# Side-chain swaps in a minibinder against a peptidase S9 domain

The target was a bacterial peptidase S9 prolyl oligopeptidase catalytic domain-containing protein.

Target sequence: MDGNRIGIFGWSYGGYMSSSCLFKGNDVFKMAIAVAPVTNWRYYDNIYTERYMAKPQDNSFSYDDNSPINHVHKLKGKFLLIHGMGDDNVHFQNSVELSEKLVQANKQFTEHFYRNRNHSIYGGNTRMHLYRLMTDFILENL

Starting binder sequence: GYRVEVVPTPDGSAYFLRVTGRGGMTPWERKKYLLEQIVKALEELIERLKRLLKDPDVDKEVVRRDLALTRERREGFQEVLDEVRASQ

Co-folded model of the target and the binder:
Amino acid sequence: MDGNRIGIFGWSYGGYMSSSCLFKGNDVFKMAIAVAPVTNWRYYDNIYTERYMAKPQDNSFSYDDNSPINHVHKLKGKFLLIHGMGDDNVHFQNSVELSEKLVQANKQFTEHFYRNRNHSIYGGNTRMHLYRLMTDFILENL
Amino acid sequence: GYRVEVVPTPDGSAYFLRVTGRGGMTPWERKKYLLEQIVKALEELIERLKRLLKDPDVDKEVVRRDLALTRERREGFQEVLDEVRASQ
């Protein structure tokens, strides 16, 4: 019964969820990839805030208390952090702060930042590099 | 083998992918199968987003952007899959 190897990966808000699940659910999840993740709501573009603010109708929820940046000290699995440095949608500062918090919490993790790339992370050989990186990380850790 | 599932966030505003399992296969077979499952999951999400565009209550500009991004992500994994299939 050694087949309970679970990993997650996602982009943007899905990147928030993948990192949050890994940190907070470190007894279940073995690895996560977060691409262009939301990590701190104060860096969120107003366009994205309108999208996310339209979803919850229940006032009992507070997703700010669950920001991954507050849970980095819980990391036990394998984490890959990816971001385009020119991202004008989920600003690169989200990953800068998460990376620094992980380092200051004395955690090992993997990161790759793409210069001169926005939220989509493509152009030239960049797309193949990105998707090979993600694929190889999954295969190495699941 | 691998199972790859599209999972909505609790508030339904976004999606992430969950990978479960491990290979009992050669390294080449594991890579090919993983990529096939990822592409399949993204194709299912694309179809879900297309259906969502027909809902009069959605913000269509947001859904169109998500659809374009999801297509780009599918194409990225498909290109890796094509590379794997061309190798042995």
């Amino acid at each position: 019964m050694d087949g309970n190897r679970i990993g997650i990966f996602g982009w943007s808000y899905g990147g928030y969820m993948s990192s949050s699940c890994l940190f907070k659910g470190n007894d279940v999840f073995k690895m996560a990839i977060a691409v262009a993740p939301v990590t701190n709501w104060r860096y969120y573009d107003n366009i994205y805030t309108e999208r996310y603010m339209a979803k919850p109708q229940d006032n009992s929820f507070s997703y700010d208390d669950n920001s991954p940046i507050n849970h980095v000290h819980k990391l036990k699995g394998k984490f890959l952090l990816i971001h385009g440095m020119g991202d004008d949608n989920v600003h690169f500062q989200n990953s800068v702060e998460l990376s620094e918090k992980l380092v200051q919490a004395n955690k090992q993790f993997t990161e790759h930042f793409y210069r001169n790339r926005n939220h989509s992370i493509y152009g030239g050989n960049t797309r193949m590099h990105l998707y090979r990186l993600m694929t190889d990380f999954i295969l190495e850790n699941l | 083998g691998y199972r790859v599932e599209v999972v909505p966030t609790p508030d339904g505003s976004a999606y992430f992918l969950r990978v479960t399992g491990r290979g009992g296969m050669t390294p080449w077979e594991r890579k090919k199968y993983l990529l096939e499952q990822i592409v399949k999951a993204l194709e299912e999400l694309i179809e879900r987003l297309k259906r969502l565009l027909k809902d009069p209550d959605v913000d269509k500009e947001v859904v169109r952007r998500d659809l374009a991004l999801t297509r780009e992500r599918r194409e990225g994994f498909q290109e890796v899959l094509d590379e794997v299939r061309a190798s042995q």

Every structure and binding outcome described here was predicted by computation, not measured.

## E75T/G76A

In the binder's second helix, E75 grazed target R127, and G76 lay in light contact with target R127 and Y131. With both swapped, predicted binding was unchanged, and the starting design remained the baseline. T75 stayed peripheral, while the methyl group of A76 settled against both target residues, apparently filling space of little value.

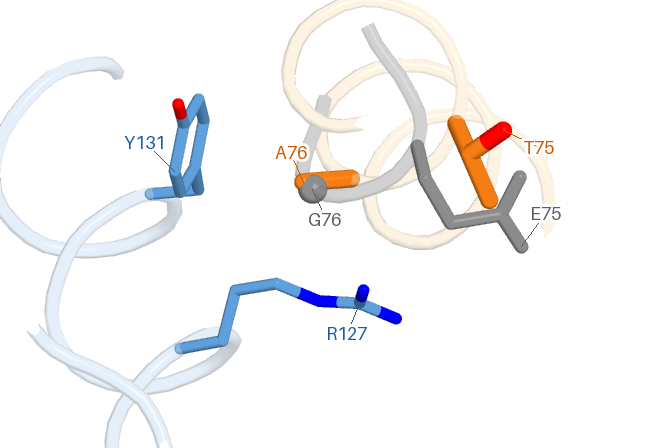
E75T/G76A beside target R127 and Y131, with old side chains in gray, new ones in orange and target residues in blue. These views use one predicted model apiece and draw its polar contacts as dashes; the text counts only contacts that most of the models share.

## V62N/E79Q

On the same helix, V62 brushed target R51, while E79 formed a salt bridge with target R127 and leaned on M128. The variant ranked level with the baseline. N62 made no lasting contact, and neutral Q79 kept M128 but lost the bridge, suggesting that this charge pair was dispensable.

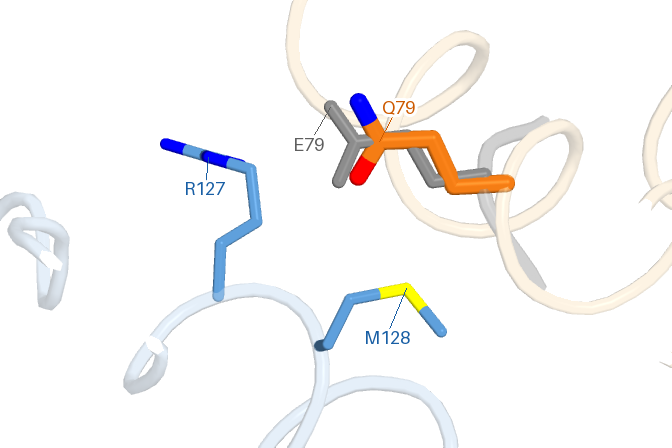
E79Q with target R127 and M128.

## K31R/V84A

K31, in the binder's first helix, lay against target T135 and L139 and paired with D136; V84, in the second, had no regular partner. The modelled interaction got stronger, and this variant became the baseline.

R31 kept the lysine's partners, A84 remained out of contact, and binder T20 gained a contact with target N4. Arginine's broad guanidinium group may suit the aspartate better, but the contacts did not explain the gain, and neither swap was tested alone.

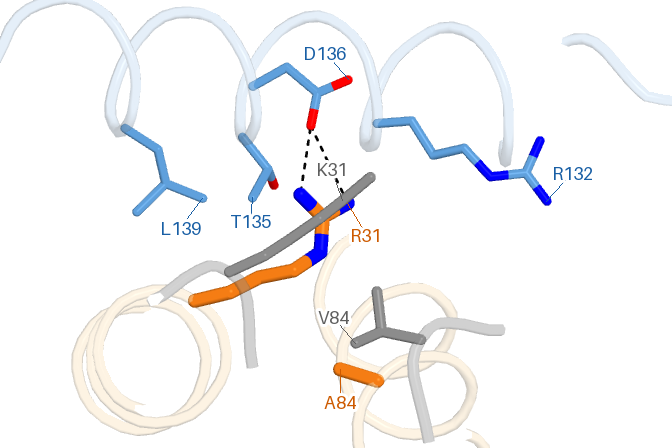
K31R/V84A with target R132, T135, D136 and L139.

## R22I/E75R

Binder loop residue R22 only skimmed target N4, as E75 did target R127. These swaps left predicted binding unchanged. I22 had no steady partner, and R75 rested against R127 despite their shared positive charge. Contact between the long side chains may have offset the repulsion.

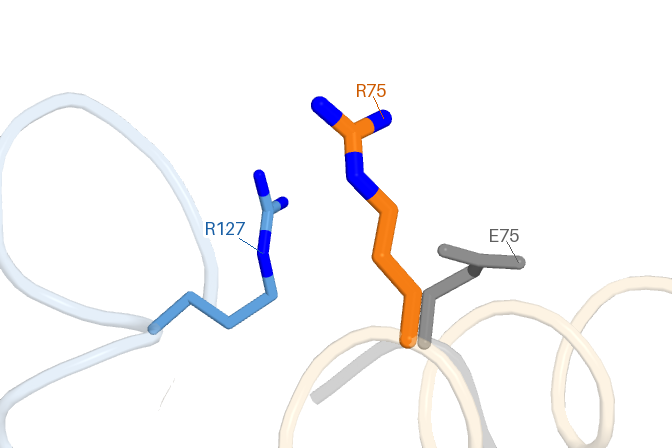
E75R next to target R127.

## D66E/R73K

In the binder's second helix, D66 hydrogen-bonded to target Y52, and R73 lay against target W11 and Y131. The variant ranked lower and was set aside.

Although both charges were conserved, E66 lost the hydrogen bond and K73 retained only W11. Nearby, binder I38 and F77 lost contact with target F9 and W11, respectively. Lysine lacks arginine's flat end, which suits aromatic neighbours, but the longer acid at position 66 could also have been responsible.

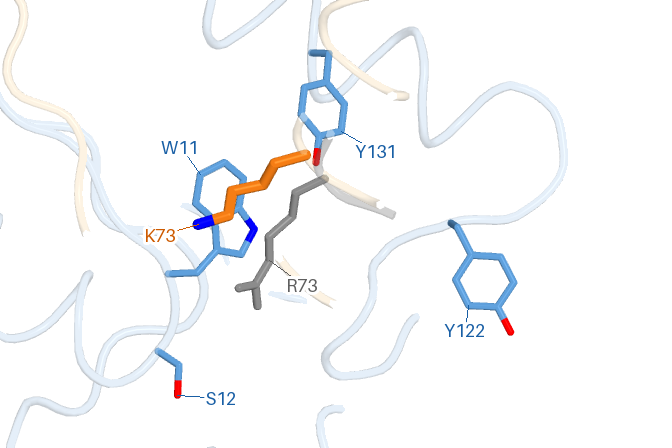
R73K among target W11, S12, Y122 and Y131.

## F16Y/E79R

F16, on the binder's second strand, touched target I8, G14 and M17, while E79 bridged to target R127. The modelled interaction was about as strong as before. Y16 kept I8 and M17, and R79 placed a positive charge near R127. Even charge reversal thus seemed tolerable, although new contacts from binder D11 and S13 to target R51 may have compensated.

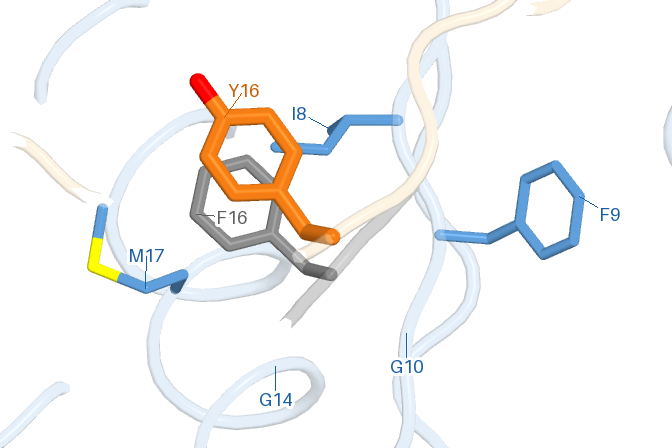
F16Y with target I8, G14 and M17.

## G21Q/G76M

Binder loop residue G21 made a backbone hydrogen bond with target R5, and G76 sat lightly against target R127 and Y131. Enlarging both glycines left the ranking unchanged. Q21 preserved the bond and reached target L142, while M76 spread over target R127, M128 and Y131. As with alanine, there was room at position 76 but no apparent reward for filling it.

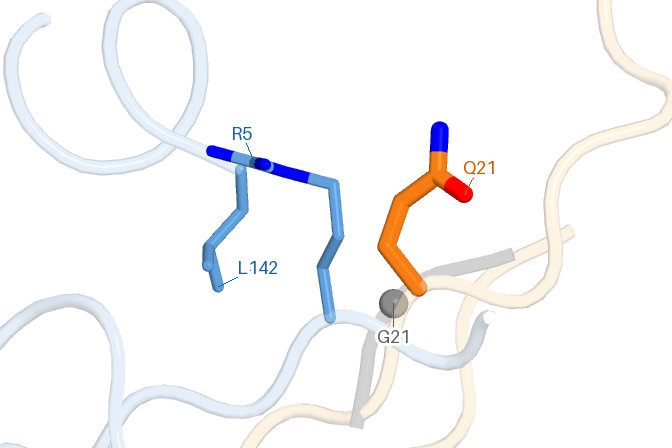
G21Q beside target R5 and L142.

## R18Q/L52A

R18, on the binder's second strand, rested on target I6 and I8; L52, in its first helix, had a glancing contact with target Y52. Predicted binding held steady. Q18 kept only I6 and A52 fell out of contact, so neither lost interaction seemed to carry much weight.

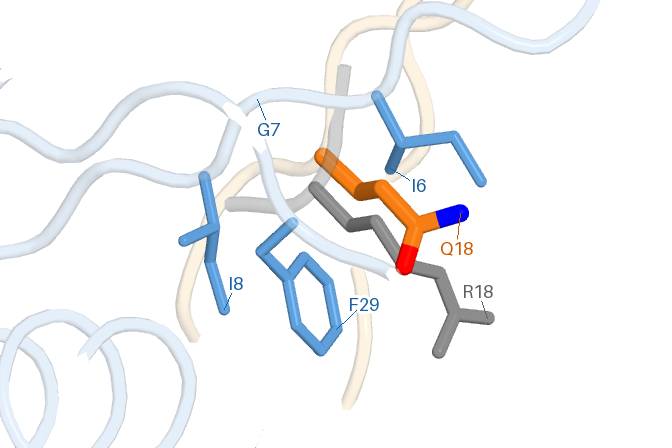
R18Q with target I6, G7, I8 and F29.

## E72M/V80I

Along the binder's second helix, E72 met target Y122, and V80 sat against target Y131 and R132. This variant ranked alongside the baseline. M72 added target S120 and I80 added target M128. Valine probably already supplied the useful nonpolar bulk at position 80.

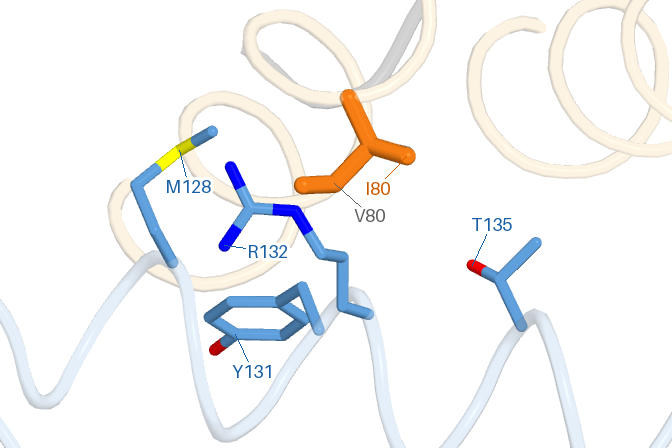
V80I among target M128, Y131, R132 and T135.

## D66L/R73Q

These swaps replaced binder D66, hydrogen-bonded to target Y52, and R73, which spanned target W11 and Y131. Predicted binding was reduced, and the baseline was kept.

L66 could not make the side-chain hydrogen bond, and the shorter Q73 reached W11 but not Y131. The same losses had accompanied D66E/R73K, suggesting that at least one of these interactions mattered. Because the positions always changed together, their contributions could not be separated.

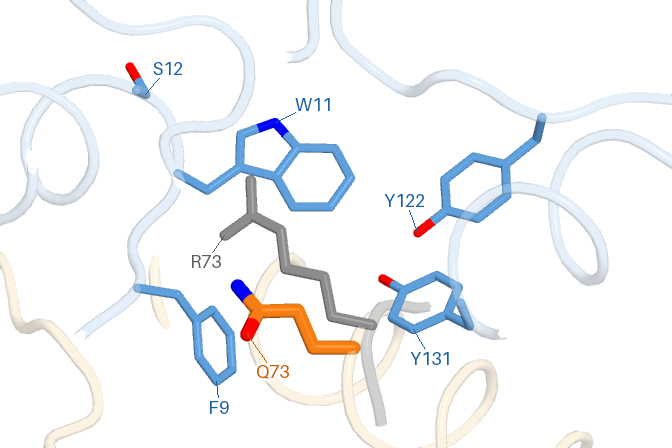
R73Q with target F9, W11, Y122 and Y131.

## F16Q/R65Y

Binder F16 lay against target I8, G14 and M17, while R65, in the second helix, just reached target N89. The modelled interaction grew neither stronger nor weaker. Q16 kept the ring's neighbours and hydrogen-bonded to target S18 and the M17 backbone, and Y65 hydrogen-bonded to N89. Polar bonds may have made up for the lost aromatic surface.

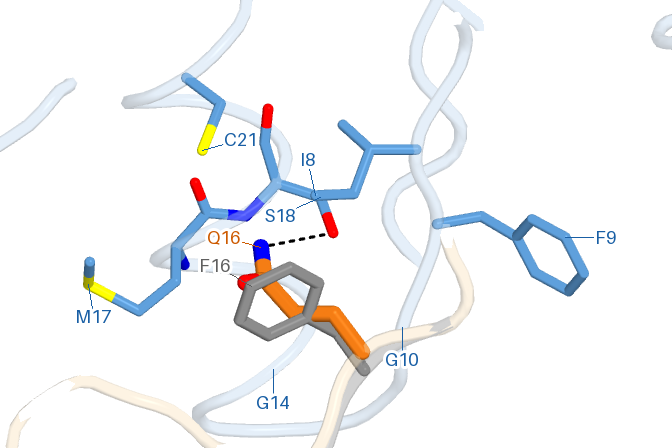
F16Q with target I8, G14, M17 and S18.

## S13A/F77D

Binder loop residue S13 loosely contacted target Y13, Y48, Y52 and M53. F77, in the second helix, nestled among target F9, W11, Y131 and M134. The pair was predicted to weaken binding sharply and was discarded.

The binder shifted, leaving A13 against target Y13 and D77 only grazing Y131 and T135. F77D was the likelier cause, though it was not isolated: a small, charged carboxylate is costly to bury and cannot fill a hydrophobic site as a phenyl ring does.

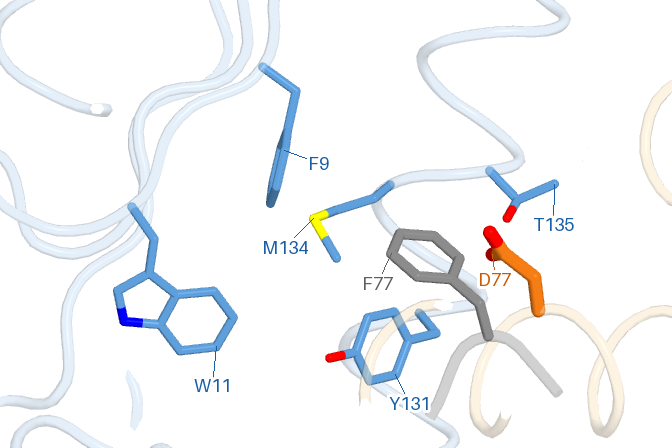
F77D among target F9, W11, Y131, M134 and T135.

## G21L/E83S

Binder G21 was bonded through its backbone to target R5, and E83, late in the second helix, formed a salt bridge with target R132. Predicted binding was unchanged. L21 kept the backbone bond, as glutamine had, and S83 hydrogen-bonded to R132. A neutral polar partner seemed sufficient for this arginine.

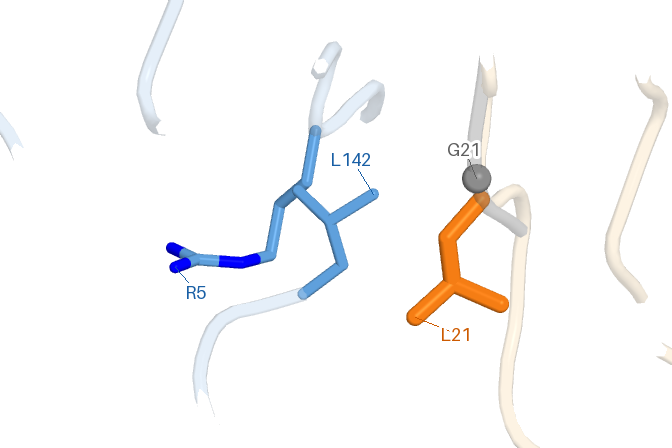
G21L beside target R5 and L142.

## T20E/R51E

T20, on the binder's second strand, touched target N4, whereas binder R51, in the first helix, had no consistent partner. The variant ranked about the same as the baseline. E20 brushed target R5 and I6 without a salt bridge, and E51 stayed clear of the target, so neither new charge appeared to find a use.

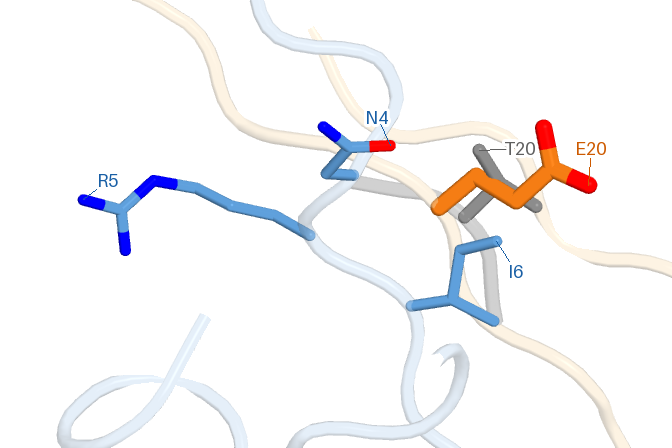
T20E with target N4, R5 and I6.

## S13L/A14T

Binder S13 hovered near target Y13, Y48, Y52 and M53, and its strand neighbour A14 rested on target Y13. The swaps made no appreciable difference to the modelled interaction. L13 met target R51, and T14 kept Y13. This tolerance at position 13 supported the inference that F77D had driven the earlier steep decline.

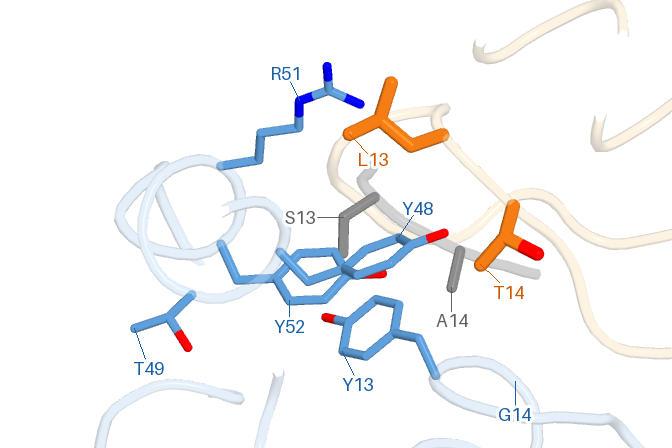
S13L/A14T with target Y13, Y48, R51 and Y52.

## P8K/V80G

P8, on the binder's first strand, made no stable target contact, while V80 lay against target Y131 and R132. The variant ranked lower and was not carried forward.

Neither K8 nor G80 engaged the target. Glycine removes the nonpolar bulk that valine and isoleucine both provided and tends to destabilize helices, making V80G the more plausible cause. An effect of P8K on the binder's fold could not be excluded.

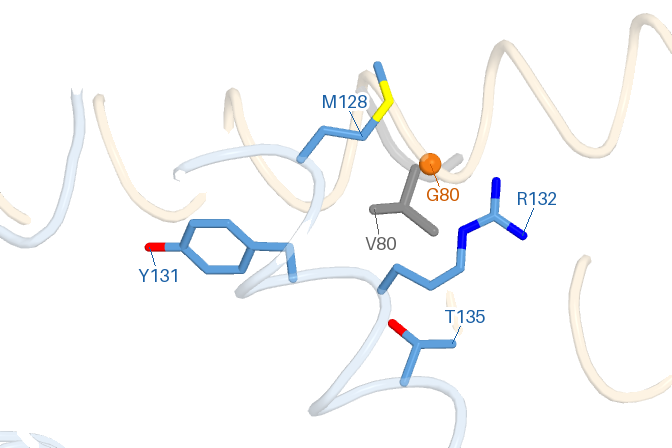
V80G with target M128, Y131, R132 and T135.

## T20E/G24R

Binder T20 contacted target N4, and G24, in the following loop, had no regular partner. Predicted binding was greatly improved, and the variant became the baseline.

E20 only skimmed target N4 and R5, and R24 made no steady contact, but the binder's position changed and its second strand slid by two residues. Binder Y15 now paired backbones with target F9, L17 with G7 and V19 with R5, while S13 gained a backbone bond to W11. Binder A14 met target I8 and G14, and binder Y2 left target L139.

The gain plausibly came from this new register. Since T20E had been neutral alongside R51E, G24R may have prompted the shift by restricting the loop, alone or together with E20; direct contacts did not settle this.

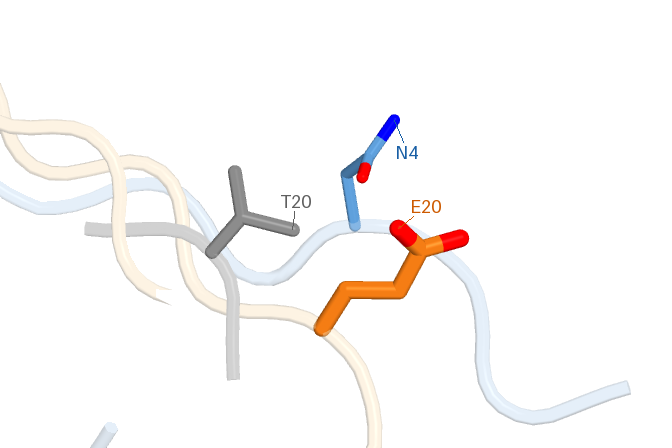
T20E near target N4, with the old binder laid onto the new pose.

## Y15Q/V80A

In the new register, binder Y15 paired with the backbone of target F9 and lay against F9 and W11, while V80 contacted target Y131, R132 and T135. The modelled interaction got much weaker, and the baseline stood.

The binder moved again. Q15 bonded to the backbones of target W11 and Y13, and binder L17 returned to target F9, indicating a slide back to the earlier register. A80 made only faint contact with target M128 and Y131. The tyrosine ring may have anchored the strand, but shrinking position 80 had accompanied a decline before, so either swap or both could have contributed.

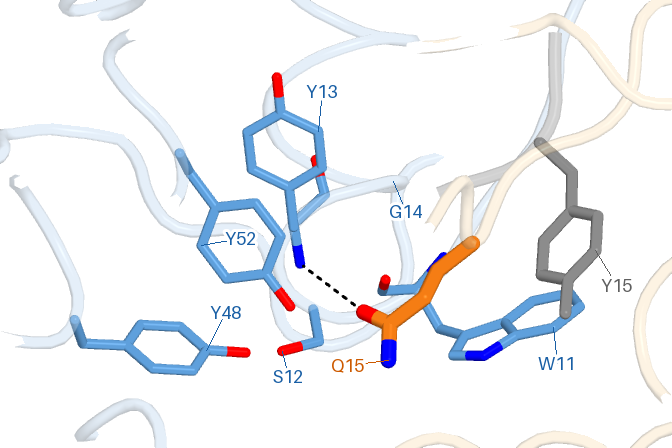
Y15Q with target W11, S12, Y13 and G14, the old binder laid onto the new pose.

## The resulting design

The best design carried T20E/G24R/K31R/V84A. It ranked far higher than the start, and its interface was predicted with confidence.

Final binder sequence: GYRVEVVPTPDGSAYFLRVEGRGRMTPWERRKYLLEQIVKALEELIERLKRLLKDPDVDKEVVRRDLALTRERREGFQEVLDEARASQ

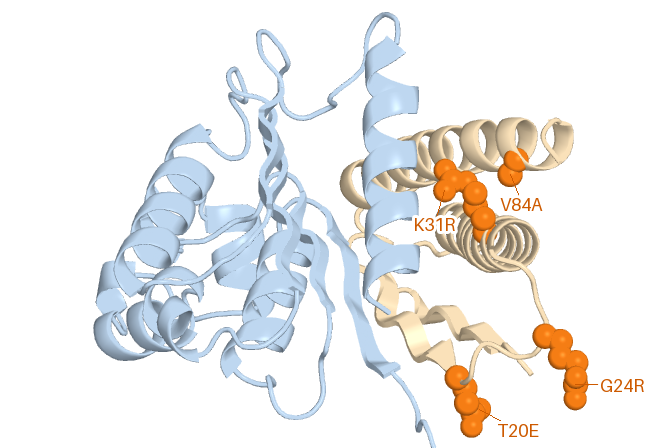
The whole final complex, with the target in pale blue, the binder in pale orange and side chains that differ from the start as orange spheres.

## What the predictions favor

The predictions favored a binder strand paired along target R5 to W11, with Y15 opposite F9, L17 opposite G7 and V19 opposite R5. An aromatic ring seemed to suit position 15, while nonpolar L17 and V19 covered target L142. The loop following this strand may influence the register without touching the target.

On the helices, the preferred binder had a large hydrophobic residue at 77 against target F9 and Y131, valine or isoleucine at 80, and R73 across target W11 and Y131, retained together with D66. R31 paired with target D136, though its individual benefit was unproven. Binder L34, L35 and I38 added nonpolar contacts but were never varied.

Paired swaps suggested avoiding an acid at 77, glycine or alanine at 80, glutamine at 15, and joint replacement of D66 and R73. In the earlier register, extra bulk at binder positions 21 and 76, or altered charges facing target R127 and R132, made little predicted difference.